Target, small ubiquitin-related modifier (SUMO) from Deuterostomia: MSDDNSDAKPAEGSGSGDQQYIKLKVMGQDNSEIHFKVKMTTQMRKLKESYCQRQGVPINSLRFLFDGQRINDDQTPKELEMTDNDIIEVYQEQTGGGEH
Starting binder, a nanobody: QVQLQESGGGLEQPGGSLRLSCATSGVISSFDEIGWYRQAPGKQRELVATFVNQTRKVYADFVEGRFTISRDNAKNTVYLQMNGLRPEDTAVYYCHALKDDPQFGVAIEYWGQGTQVTVSS

Predicted structure:
């Protein structure tokens, strides 16, 4: 079935500046990957929530790292200086309090 | 979970035709974008043609009316009919899908393995 329609255009996917989407690869400890597209201004809480919902786990059960540093919920890819195809590593959150 | 599998690539002569297929393991109408990208050696991956929403078609300028994207929802398959092939169309052609997650304002991207298209000079 071929179809050639004209509808309203989405504005995303322009490929430049703060308004563009970038691809982030979220890697679990089982070597699984989920490829997310987010805007440079998307709060990382959104990606974390989407990932955790897909995994069926609570948001506080996982920690997300970029370049070895914990990603905070209110940070954005722009603030973290992320670029296309950057990798986020996911680890189980420790539940026994501090490790000191 | 979603798998995209391309087929229909091969070697063709200038001016020839090929029809690429991308079978999806998911429901094709559930994707917000589904279509085709290509990557020639030494070049960045570039859009060829995609459905946006379920009805709107977007083509790259270099297509120049030679390629047509189409789909069969019952077969969960998207097609790229390639006519008037030129040597510069030589590339690996990838099926690409995007599914928005509007609850969280992110999207999930899927790629196929790619199928080689070679147009002899």
């Amino acid at each position: 079935m071929s179809d050639d329609n004209s509808d309203a255009k989405p504005a995303e996917g322009s490929g430049s500046g703060d308004q563009q989407y970038i691809k982030l690869k979220v890697m679990g400890q089982d070597n699984s990957e989920i490829h997310f597209k987010v805007k440079m201004t998307t709060q990382m809480r959104k990606l974390k929530e989407s990932y955790c919902q897909r995994q069926g786990v609570p948001i506080n059960s996982l920690r997300f790292l970029f370049d070895g540093q914990r990603i905070n919920d209110d940070q954005t890819p722009k603030e973290l200086e992320m670029t296309d195809n950057d990798i986020i590593e996911v680890y189980q959150e420790q539940t026994g309090g501090g490790e000191h | 979970q979603v798998q995209l599998q391309e087929s229909g690539g091969g070697l063709e002569q200038p001016g020839g035709s090929l029809r690429l297929s991308c079978a999806t393991s998911g429901v094709i109408s559930s994707f917000d974008e589904i279509g085709w990208y290509r990557q020639a050696p030494g070049k960045q991956r570039e859009l060829v043609a995609t459905f946006v929403n379920q009805t709107r078609k977007v083509y790259a300028d270099f297509v120049e009316g030679r390629f047509t994207i189409s789909r069969d929802n019952a077969k969960n398959t998207v097609y790229l009919q390639m006519n008037g092939l030129r040597p510069e169309d030589t590339a690996v052609y990838y099926c690409h899908a995007l599914k928005d997650d509007p609850q969280f304002g992110v999207a999930i991207e899927y790629w196929g393995q790619g199928t080689q298209v070679t147009v002899s000079s």

Every binding effect described here is a computed prediction, as are the structures; nothing has been measured. Numbering runs sequentially along each chain shown, not by an antibody scheme.

The binder sits on the groove between a strand and a helix of SUMO, the surface that recognizes the short SUMO-interacting motifs of partner proteins. The target offers I34, H35, F36, K37 and V38 on the strand, K23 on another strand, and K46, E49, S50, Q53 and R54 on the helix. In the model, the binder's CDR3 does nearly all the work. V106 and I108 cover the greasy part of the strand, F104 lies on the helix, and D101 hydrogen-bonds to S50. A107 and E109 pair with K37 and H35 through their backbones. E109 also forms a salt bridge with K23, and L98 rests on K37.

### Trial 1: positions 56 and 106

The first mutant combines R to Y at position 56 with V to I at position 106. R56, in CDR2, only grazes the target's N5, while V106 packs against F36, V38 and K46. In terms of binding SUMO, the pair presumably makes the binder inferior to the incumbent, which stays. The model gives no trustworthy placement for the mutant, so its new contacts can't be read. Isoleucine's extra bulk may not suit the space valine fills.

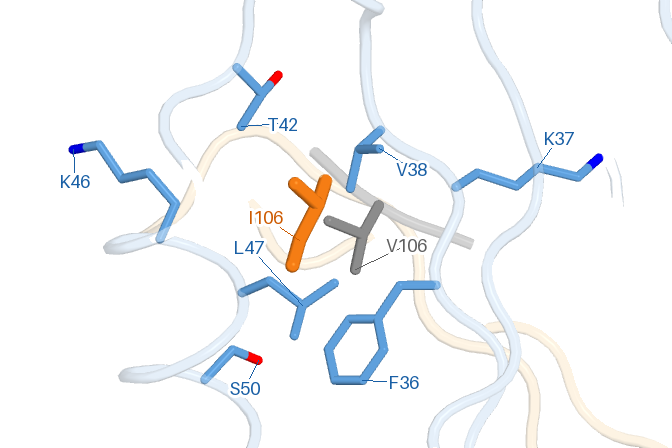
Close-up of V to I at position 106 near the target's F36, V38 and K46, with the old side chain gray, the new one orange and target residues blue. These views use one predicted model apiece and draw its polar contacts as dashes; the description keeps to bonds found in a majority of the models.

### Trial 2: positions 56 and 101

Here R becomes N at position 56 and D becomes R at position 101. R56 has its marginal touch on N5; D101, in CDR3, hydrogen-bonds to S50. The predicted interface is likely much worse than the incumbent's, so neither replacement is kept. The mutant's pose is too uncertain to show what R101 does. A likely problem is charge: arginine puts a positive group where the target already has K46 and R54.

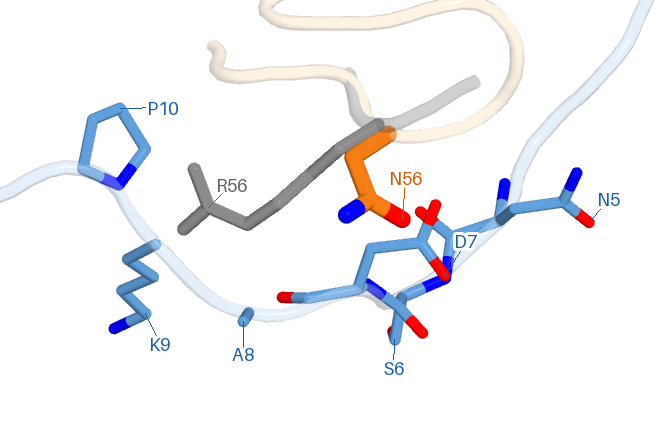
Close-up of R to N at position 56, laid onto the earlier design's pose, with the target's N5, S6 and D7 among the residues drawn.

### Trial 3: positions 56, 104 and 106

Three replacements come together: R to G at position 56, F to L at position 104 and V to F at position 106. F104 packs on K46, E49, S50 and Q53 of the helix, V106 covers F36, V38 and K46, and R56 adds little. For this mutant, predicted affinity relative to the incumbent falls, and the incumbent stands. No reliable pose emerges. The edits move the aromatic ring from 104 to 106, which perhaps leaves the helix with less cover and the strand with too much bulk.

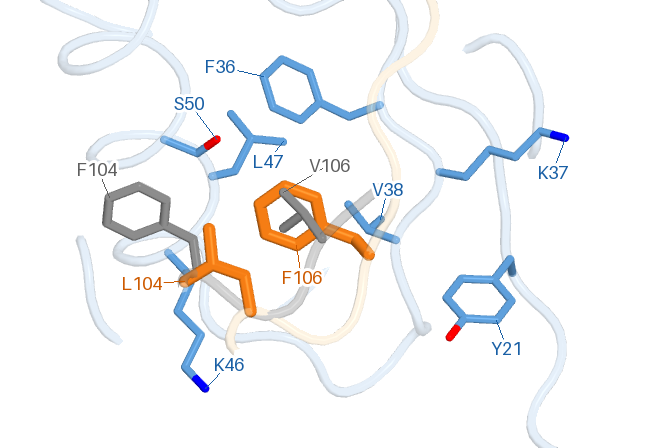
Close-up of F to L at position 104 and V to F at position 106, beside the target's F36, V38, K46 and S50.

### Trial 4: positions 98 and 106

This mutant carries L to I at position 98 and V to A at position 106. L98 packs on K37, and V106 on F36, V38 and K46. With both in place, the binder is predicted to underperform the incumbent by a wide margin, and it is set aside. Its binding pose is unresolved. Alanine probably offers too little surface to cover F36 and V38, though the change at 98 can't be excluded as a cause.

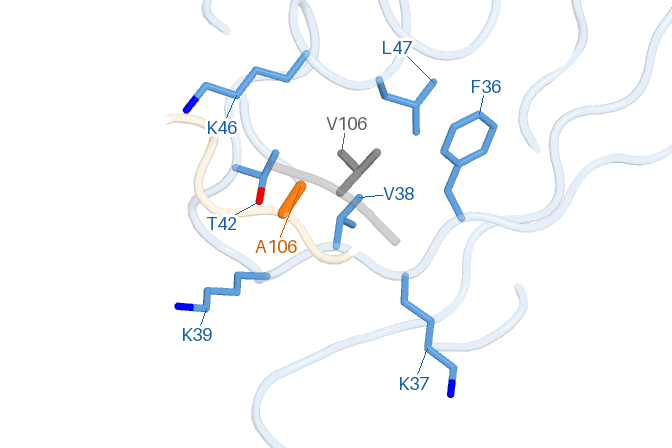
Close-up of V to A at position 106, with the target's F36, V38 and K46 among the residues drawn.

### Trial 5: positions 104 and 105

Next come F to I at position 104 and G to S at position 105. F104 lies across K46, E49, S50 and Q53; G105 makes no lasting contact with the target. Modeling suggests that, upon these replacements, the binder loses affinity for SUMO, so the incumbent remains. The mutant's contacts are not defined with any confidence. Isoleucine lacks the flat aromatic face of phenylalanine, which may matter on this largely polar stretch of helix.

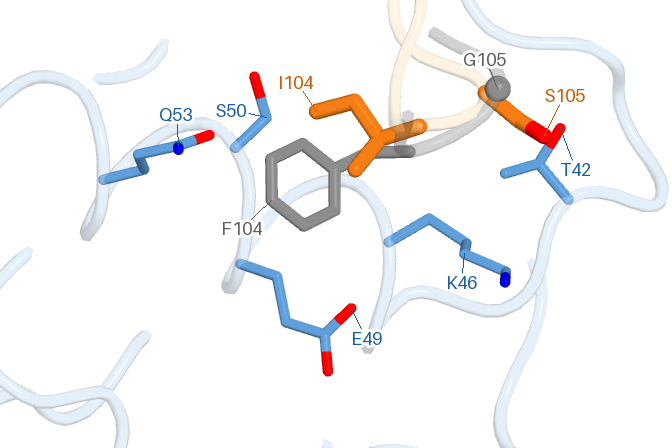
Close-up of F to I at position 104 and G to S at position 105, laid onto the earlier design's pose, near the target's K46, E49, S50 and Q53.

### Trial 6: positions 57 and 109

The mutant pairs K to P at position 57 with E to L at position 109. K57, in CDR2, has no stable contact with the target. E109 forms the salt bridge with K23, packs on H35 and K37, and pairs with H35 through its backbone. The binder with both replacements is predicted to outbind the incumbent by a wide margin, and both carry forward. L109 keeps the backbone pairing and packs on K23, H35, F36 and K37, while L98 loses its packing on K37. Wider nonpolar contact may more than repay the lost salt bridge, but K57P, which still touches nothing, is not separated from it.

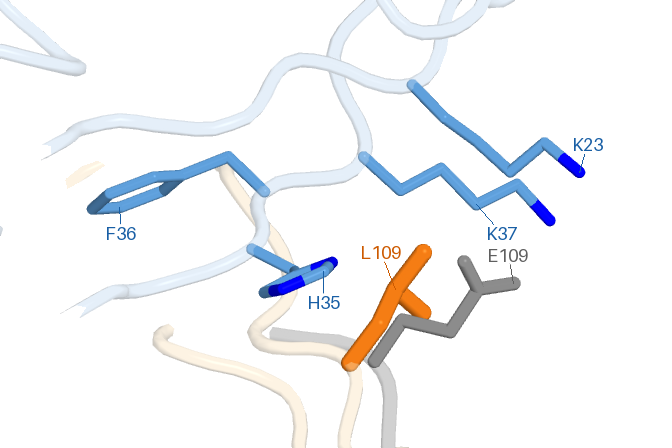
Close-up of E to L at position 109, with the target's K23, H35, F36 and K37.

### Trial 7: positions 107, 108 and 109

Three neighbors change at once: A to R at position 107, I to V at position 108 and L to R at position 109. A107 pairs with K37 through its backbone, I108 packs on I34, F36 and R54, and L109 holds its new contacts along the strand. In terms of binding SUMO, the trio presumably makes the binder far inferior to the incumbent, which stays. No dependable pose is available. Two added arginines close to K23 and K37 invite charge repulsion.

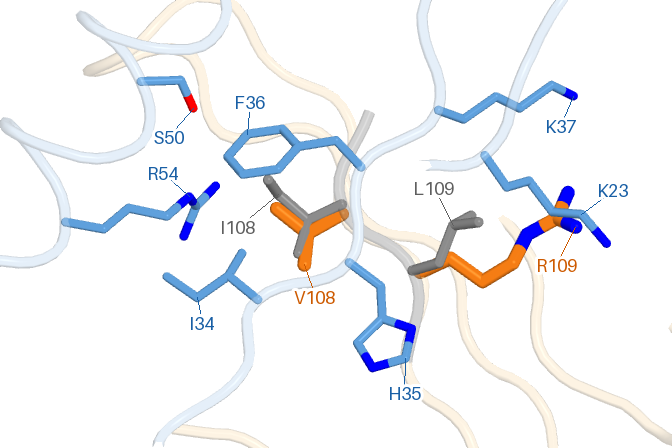
Close-up of I to V at position 108 and L to R at position 109, laid onto the earlier design's pose, with the target's K23, I34, F36 and R54 among the residues drawn.

### Trial 8: positions 106 and 109

V becomes I at position 106 and L becomes F at position 109. V106 packs on F36, V38 and K46; L109 packs on K23, H35, F36 and K37. The predicted interface is likely much worse than the incumbent's, and neither change is retained. The model can't settle how this mutant sits. Both side chains grow, so crowding against the strand is a reasonable suspicion.

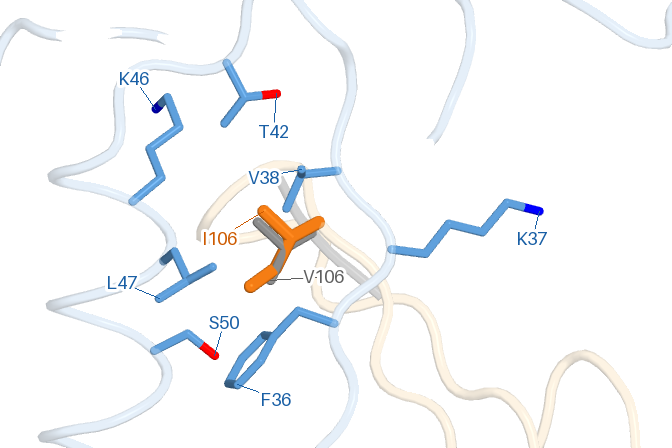
Close-up of V to I at position 106, with the target's F36, V38 and K46 among the residues drawn.

### Trial 9: positions 55 and 109

This mutant has T to V at position 55 and L to F at position 109. T55, in CDR2, makes no stable contact with the target, whereas L109 packs along K23, H35, F36 and K37. Predicted affinity relative to the incumbent falls sharply, and the incumbent holds. The new pose is again unreliable. Since T55 is away from the contacts, the larger ring at 109 is the likelier culprit, though not a proven one.

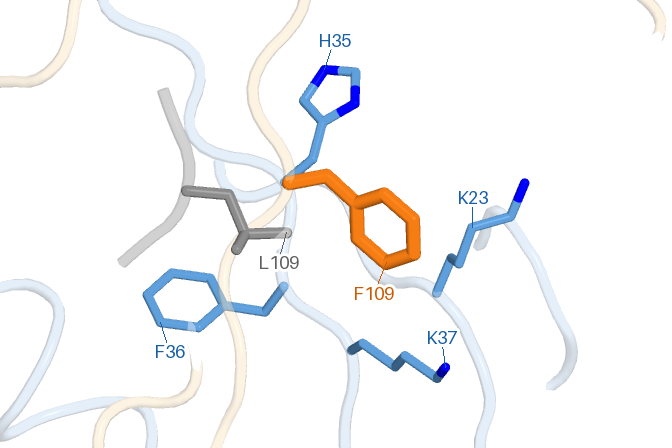
Close-up of L to F at position 109, with the target's K23, H35, F36 and K37.

### Trial 10: positions 108 and 109

I to A at position 108 joins L to F at position 109. I108 packs on I34, F36 and R54, next to L109's patch on the strand. With these in place, the binder is predicted to fall far short of the incumbent, which is kept. No new contacts can be assigned. Alanine probably uncovers part of the nonpolar surface at I34 and F36, and phenylalanine next door doesn't appear to compensate.

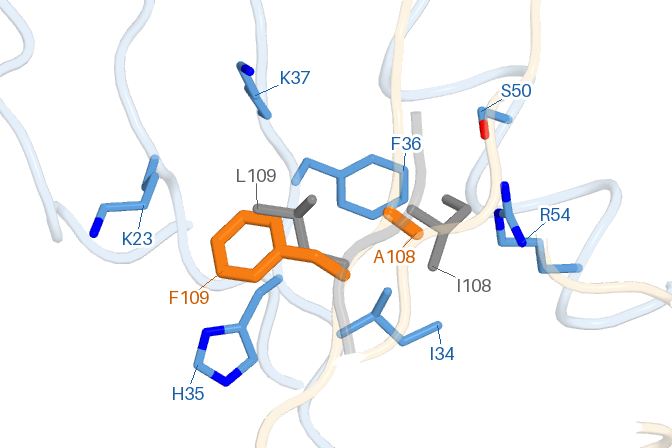
Close-up of I to A at position 108 and L to F at position 109, with the target's K23, I34, F36 and R54 among the residues drawn.

### Trial 11: positions 101 and 103

The replacements are D to T at position 101 and Q to W at position 103. In the incumbent, D101 hydrogen-bonds to S50 and forms a salt bridge with R54; Q103 hydrogen-bonds to Q53. Modeling suggests that, upon this pair of changes, the binder loses affinity, and the incumbent stays. This time the contacts are visible. T101 only packs on S50, while W103 packs on K46, E49, S50 and Q53 and hydrogen-bonds to E49. The pose shifts: F104 gives up E49, S50 and Q53, even as G105, V106 and Y110 gain contacts with K39, L47 and R54. Tryptophan seems to take over F104's place on the helix, and the lost charge pairing with R54 may add to the cost.

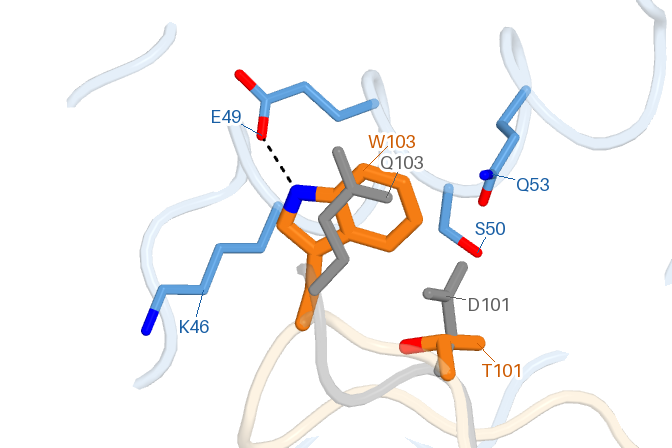
Close-up of D to T at position 101 and Q to W at position 103, with the old binder laid onto the new pose, near the target's K46, E49, S50 and Q53.

### Trial 12: positions 109 and 110

L becomes D at position 109 and Y becomes E at position 110. L109 packs on K23, H35, F36 and K37, and Y110 just brushes R54. The binder with both acids is predicted to do far worse than the incumbent, so neither is adopted. Its pose can't be trusted. Although lysines are nearby, the short, charged aspartate probably can't replace leucine's nonpolar packing.

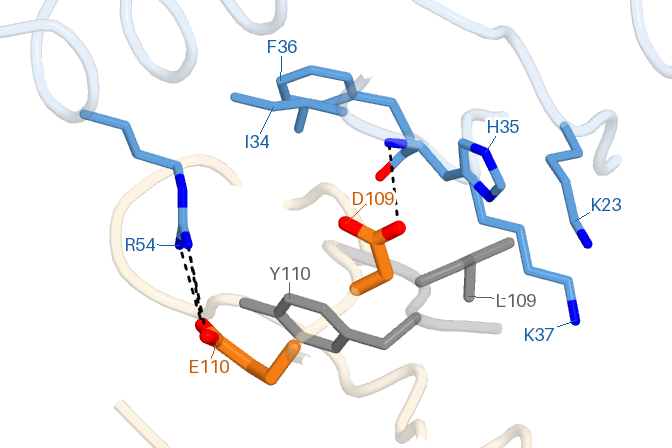
Close-up of L to D at position 109 and Y to E at position 110, with the target's K23, H35, F36 and R54 among the residues drawn.

### Trial 13: positions 31 and 56

This mutant combines F to L at position 31, in CDR1, with R to P at position 56, in CDR2. Neither old residue holds a stable contact with the target. In terms of binding SUMO, the pair presumably makes the binder superior to the incumbent, and both replacements carry forward. L31 and P56 make no stable contact either, so the contacts don't explain the gain, and the two can't be told apart.

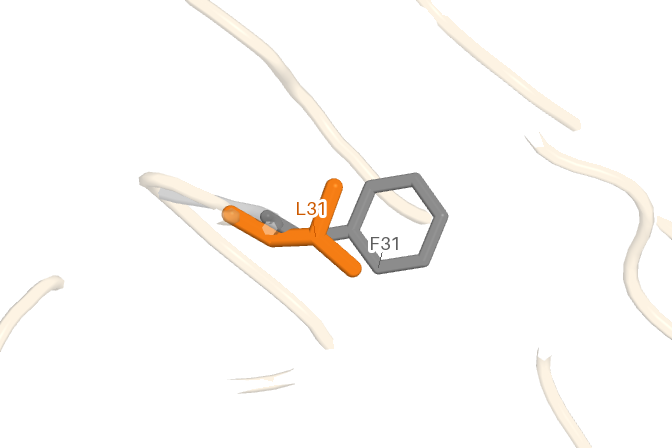
Close-up of F to L at position 31, with no target residue close enough to be drawn.

### Trial 14: positions 31 and 109

L returns to F at position 31, and L becomes F at position 109. L31 touches nothing on the target; L109 packs on K23, H35, F36 and K37 and pairs with H35 through its backbone. The predicted interface is likely much worse than the incumbent's, which remains in place. Here the pose is readable, and F109 keeps every one of L109's listed contacts. The contacts therefore don't account for the drop.

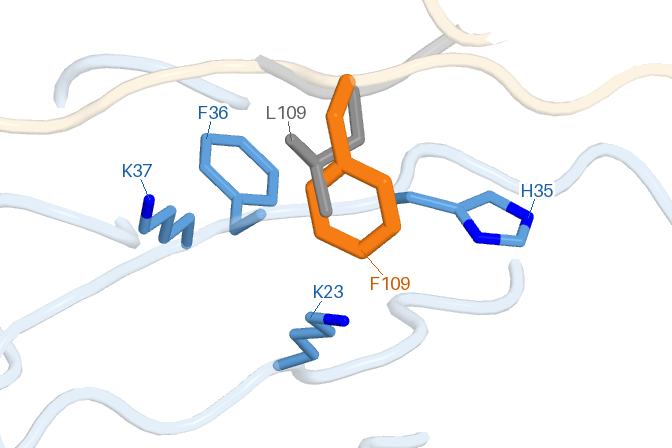
Close-up of L to F at position 109, with the target's K23, H35, F36 and K37.

### Trial 15: positions 106, 108 and 110

Three CDR3 replacements arrive together: V to I at position 106, I to T at position 108 and Y to P at position 110. V106 packs on F36, V38 and K46, I108 on I34, F36 and R54, and Y110 barely reaches R54. Predicted affinity relative to the incumbent falls steeply, and none of the three is kept. The mutant's arrangement stays undefined. Threonine's polar group is a poor match for I34 and F36, which may be part of the trouble.

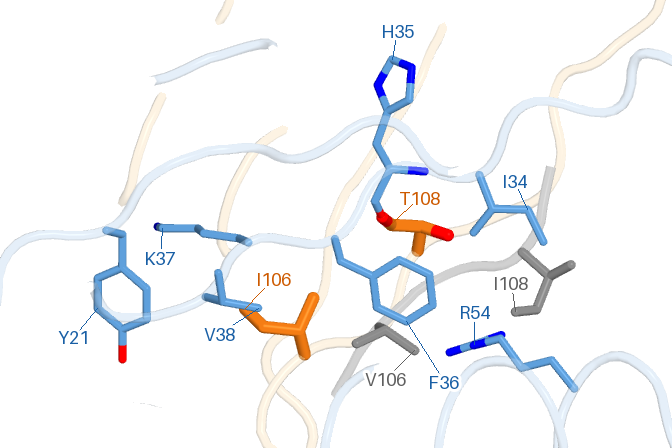
Close-up of V to I at position 106 and I to T at position 108, with the target's I34, F36, V38 and R54 among the residues drawn.

### Trial 16: positions 104 and 108

F to Y at position 104 is paired with I to H at position 108. F104 packs on E49, S50 and Q53, and I108 on I34, F36 and R54. With both in place, the binder is predicted to trail the incumbent badly, and the incumbent stands. No confident contacts can be listed. Histidine is more polar than isoleucine and probably covers I34 and F36 less well; the effect of tyrosine alone is unknown.

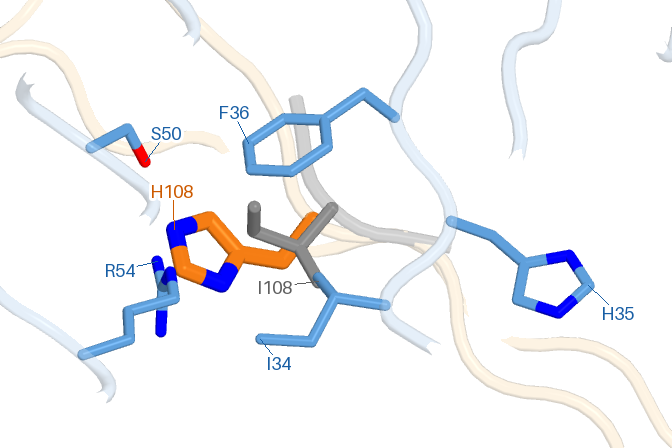
Close-up of I to H at position 108, laid onto the earlier design's pose, with the target's I34, F36 and R54 among the residues drawn.

### Trial 17: positions 52, 53 and 98

The mutant brings V to I at position 52, N to K at position 53 and L to E at position 98. The two CDR2 residues, V52 and N53, have no stable contact with the target, and L98 now only skims K37. Modeling suggests that, upon these replacements, the binder gains affinity, and all three carry forward. E98 packs on K37 and forms a salt bridge with it, a natural match of opposite charges. I52 and K53 still touch nothing, but their share in the gain remains untested.

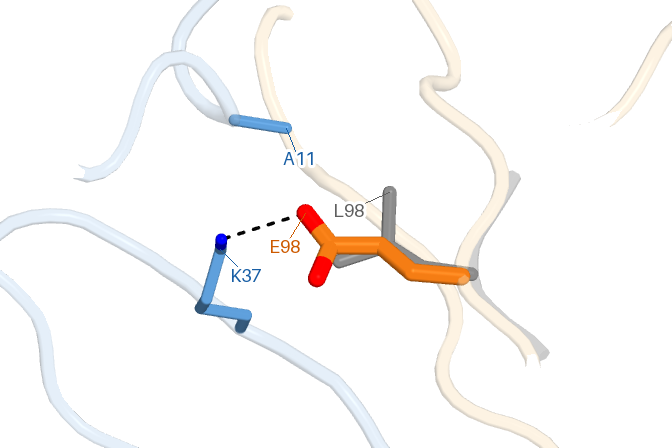
Close-up of L to E at position 98, with the target's A11 and K37.

### Trial 18: positions 103 and 105

Q becomes Y at position 103 and G becomes I at position 105. Q103 hydrogen-bonds to Q53; G105 has no stable contact of its own. The binder with this pair is predicted to perform far worse than the incumbent, which is retained. How the mutant would sit is unclear. Both new side chains are larger, and the loop beside F104 may lack room for them.

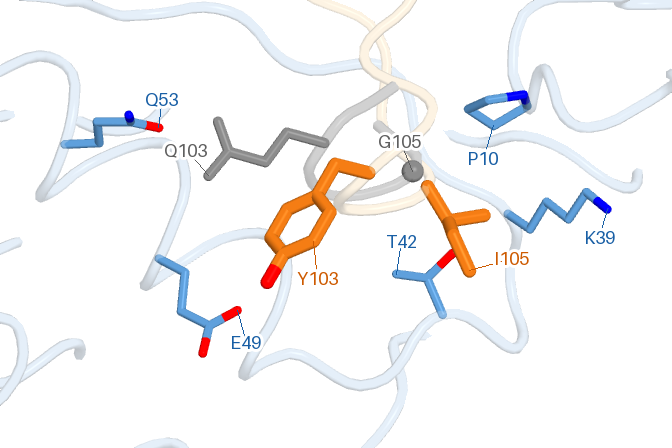
Close-up of Q to Y at position 103 and G to I at position 105, laid onto the earlier design's pose, with the target's K39, E49 and Q53 among the residues drawn.

### Trial 19: positions 106 and 109

Tryptophan enters twice, as V to W at position 106 and L to W at position 109. V106 packs on F36, V38 and K46, and L109 on K23, H35, F36 and K37. In terms of binding SUMO, the double replacement presumably makes the binder far inferior to the incumbent, which is unchanged. The model offers no reliable pose. Two large rings are probably too much for positions filled by compact side chains.

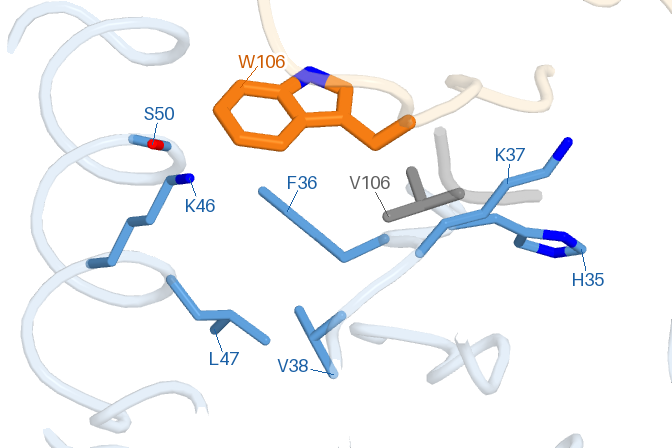
Close-up of V to W at position 106, with the target's F36, V38 and K46 among the residues drawn.

### The best design

The overall best is the mutant from trial 17, predicted to bind far better than the start. It differs at seven positions: L31, I52, K53, P56, P57, E98 and L109. Only E98 and L109 touch the target steadily.

Final binder: QVQLQESGGGLEQPGGSLRLSCATSGVISSLDEIGWYRQAPGKQRELVATFIKQTPPVYADFVEGRFTISRDNAKNTVYLQMNGLRPEDTAVYYCHAEKDDPQFGVAILYWGQGTQVTVSS

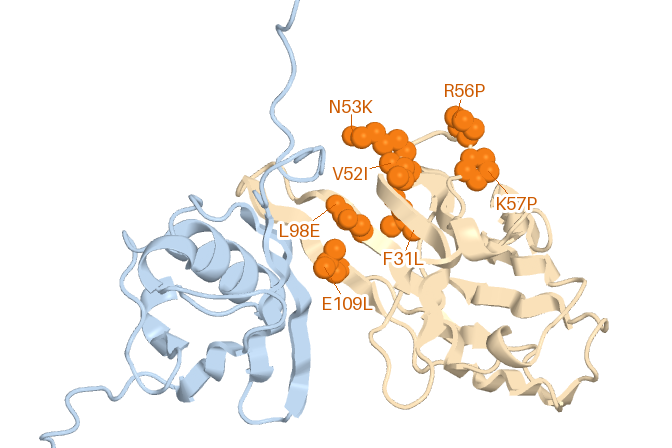
The whole final complex, with the target pale blue, the binder pale orange and the side chains that differ from the start as orange spheres.

### What this target wants from a binder

The predictions favor a CDR3 that lays compact, nonpolar side chains along the SUMO strand. Positions 106, 108 and 109 carry that contact, best filled so far by valine, isoleucine and leucine. At 106, alanine, isoleucine, phenylalanine and tryptophan all accompany losses; at 108, so do valine, alanine, threonine and histidine. At 109, leucine arrives with a large gain over glutamate, while phenylalanine, tryptophan, arginine and aspartate all come with large losses. Phenylalanine fails there in four different pairings, once with its contacts intact, so matching contacts is no guarantee.

On the helix, the predictions favor phenylalanine at 104, since leucine, isoleucine and tyrosine all appear in weaker mutants. They also favor aspartate at 101, facing S50 and R54, and glutamine at 103, facing Q53. Glycine at 105 seems best left alone.

Charge needs placing with care. Acidic groups suit 101 and probably 98, where glutamate meets K37, but aspartate at 109 does not help. Added arginines at 101, 107 and 109 all accompany large losses on this lysine-rich surface.

Most of these lessons come from replacements made together, so each is a lean, not a proof. The changes in CDR1 and CDR2 ride along with gains that the contacts can't explain, and testing them singly would be the natural next step.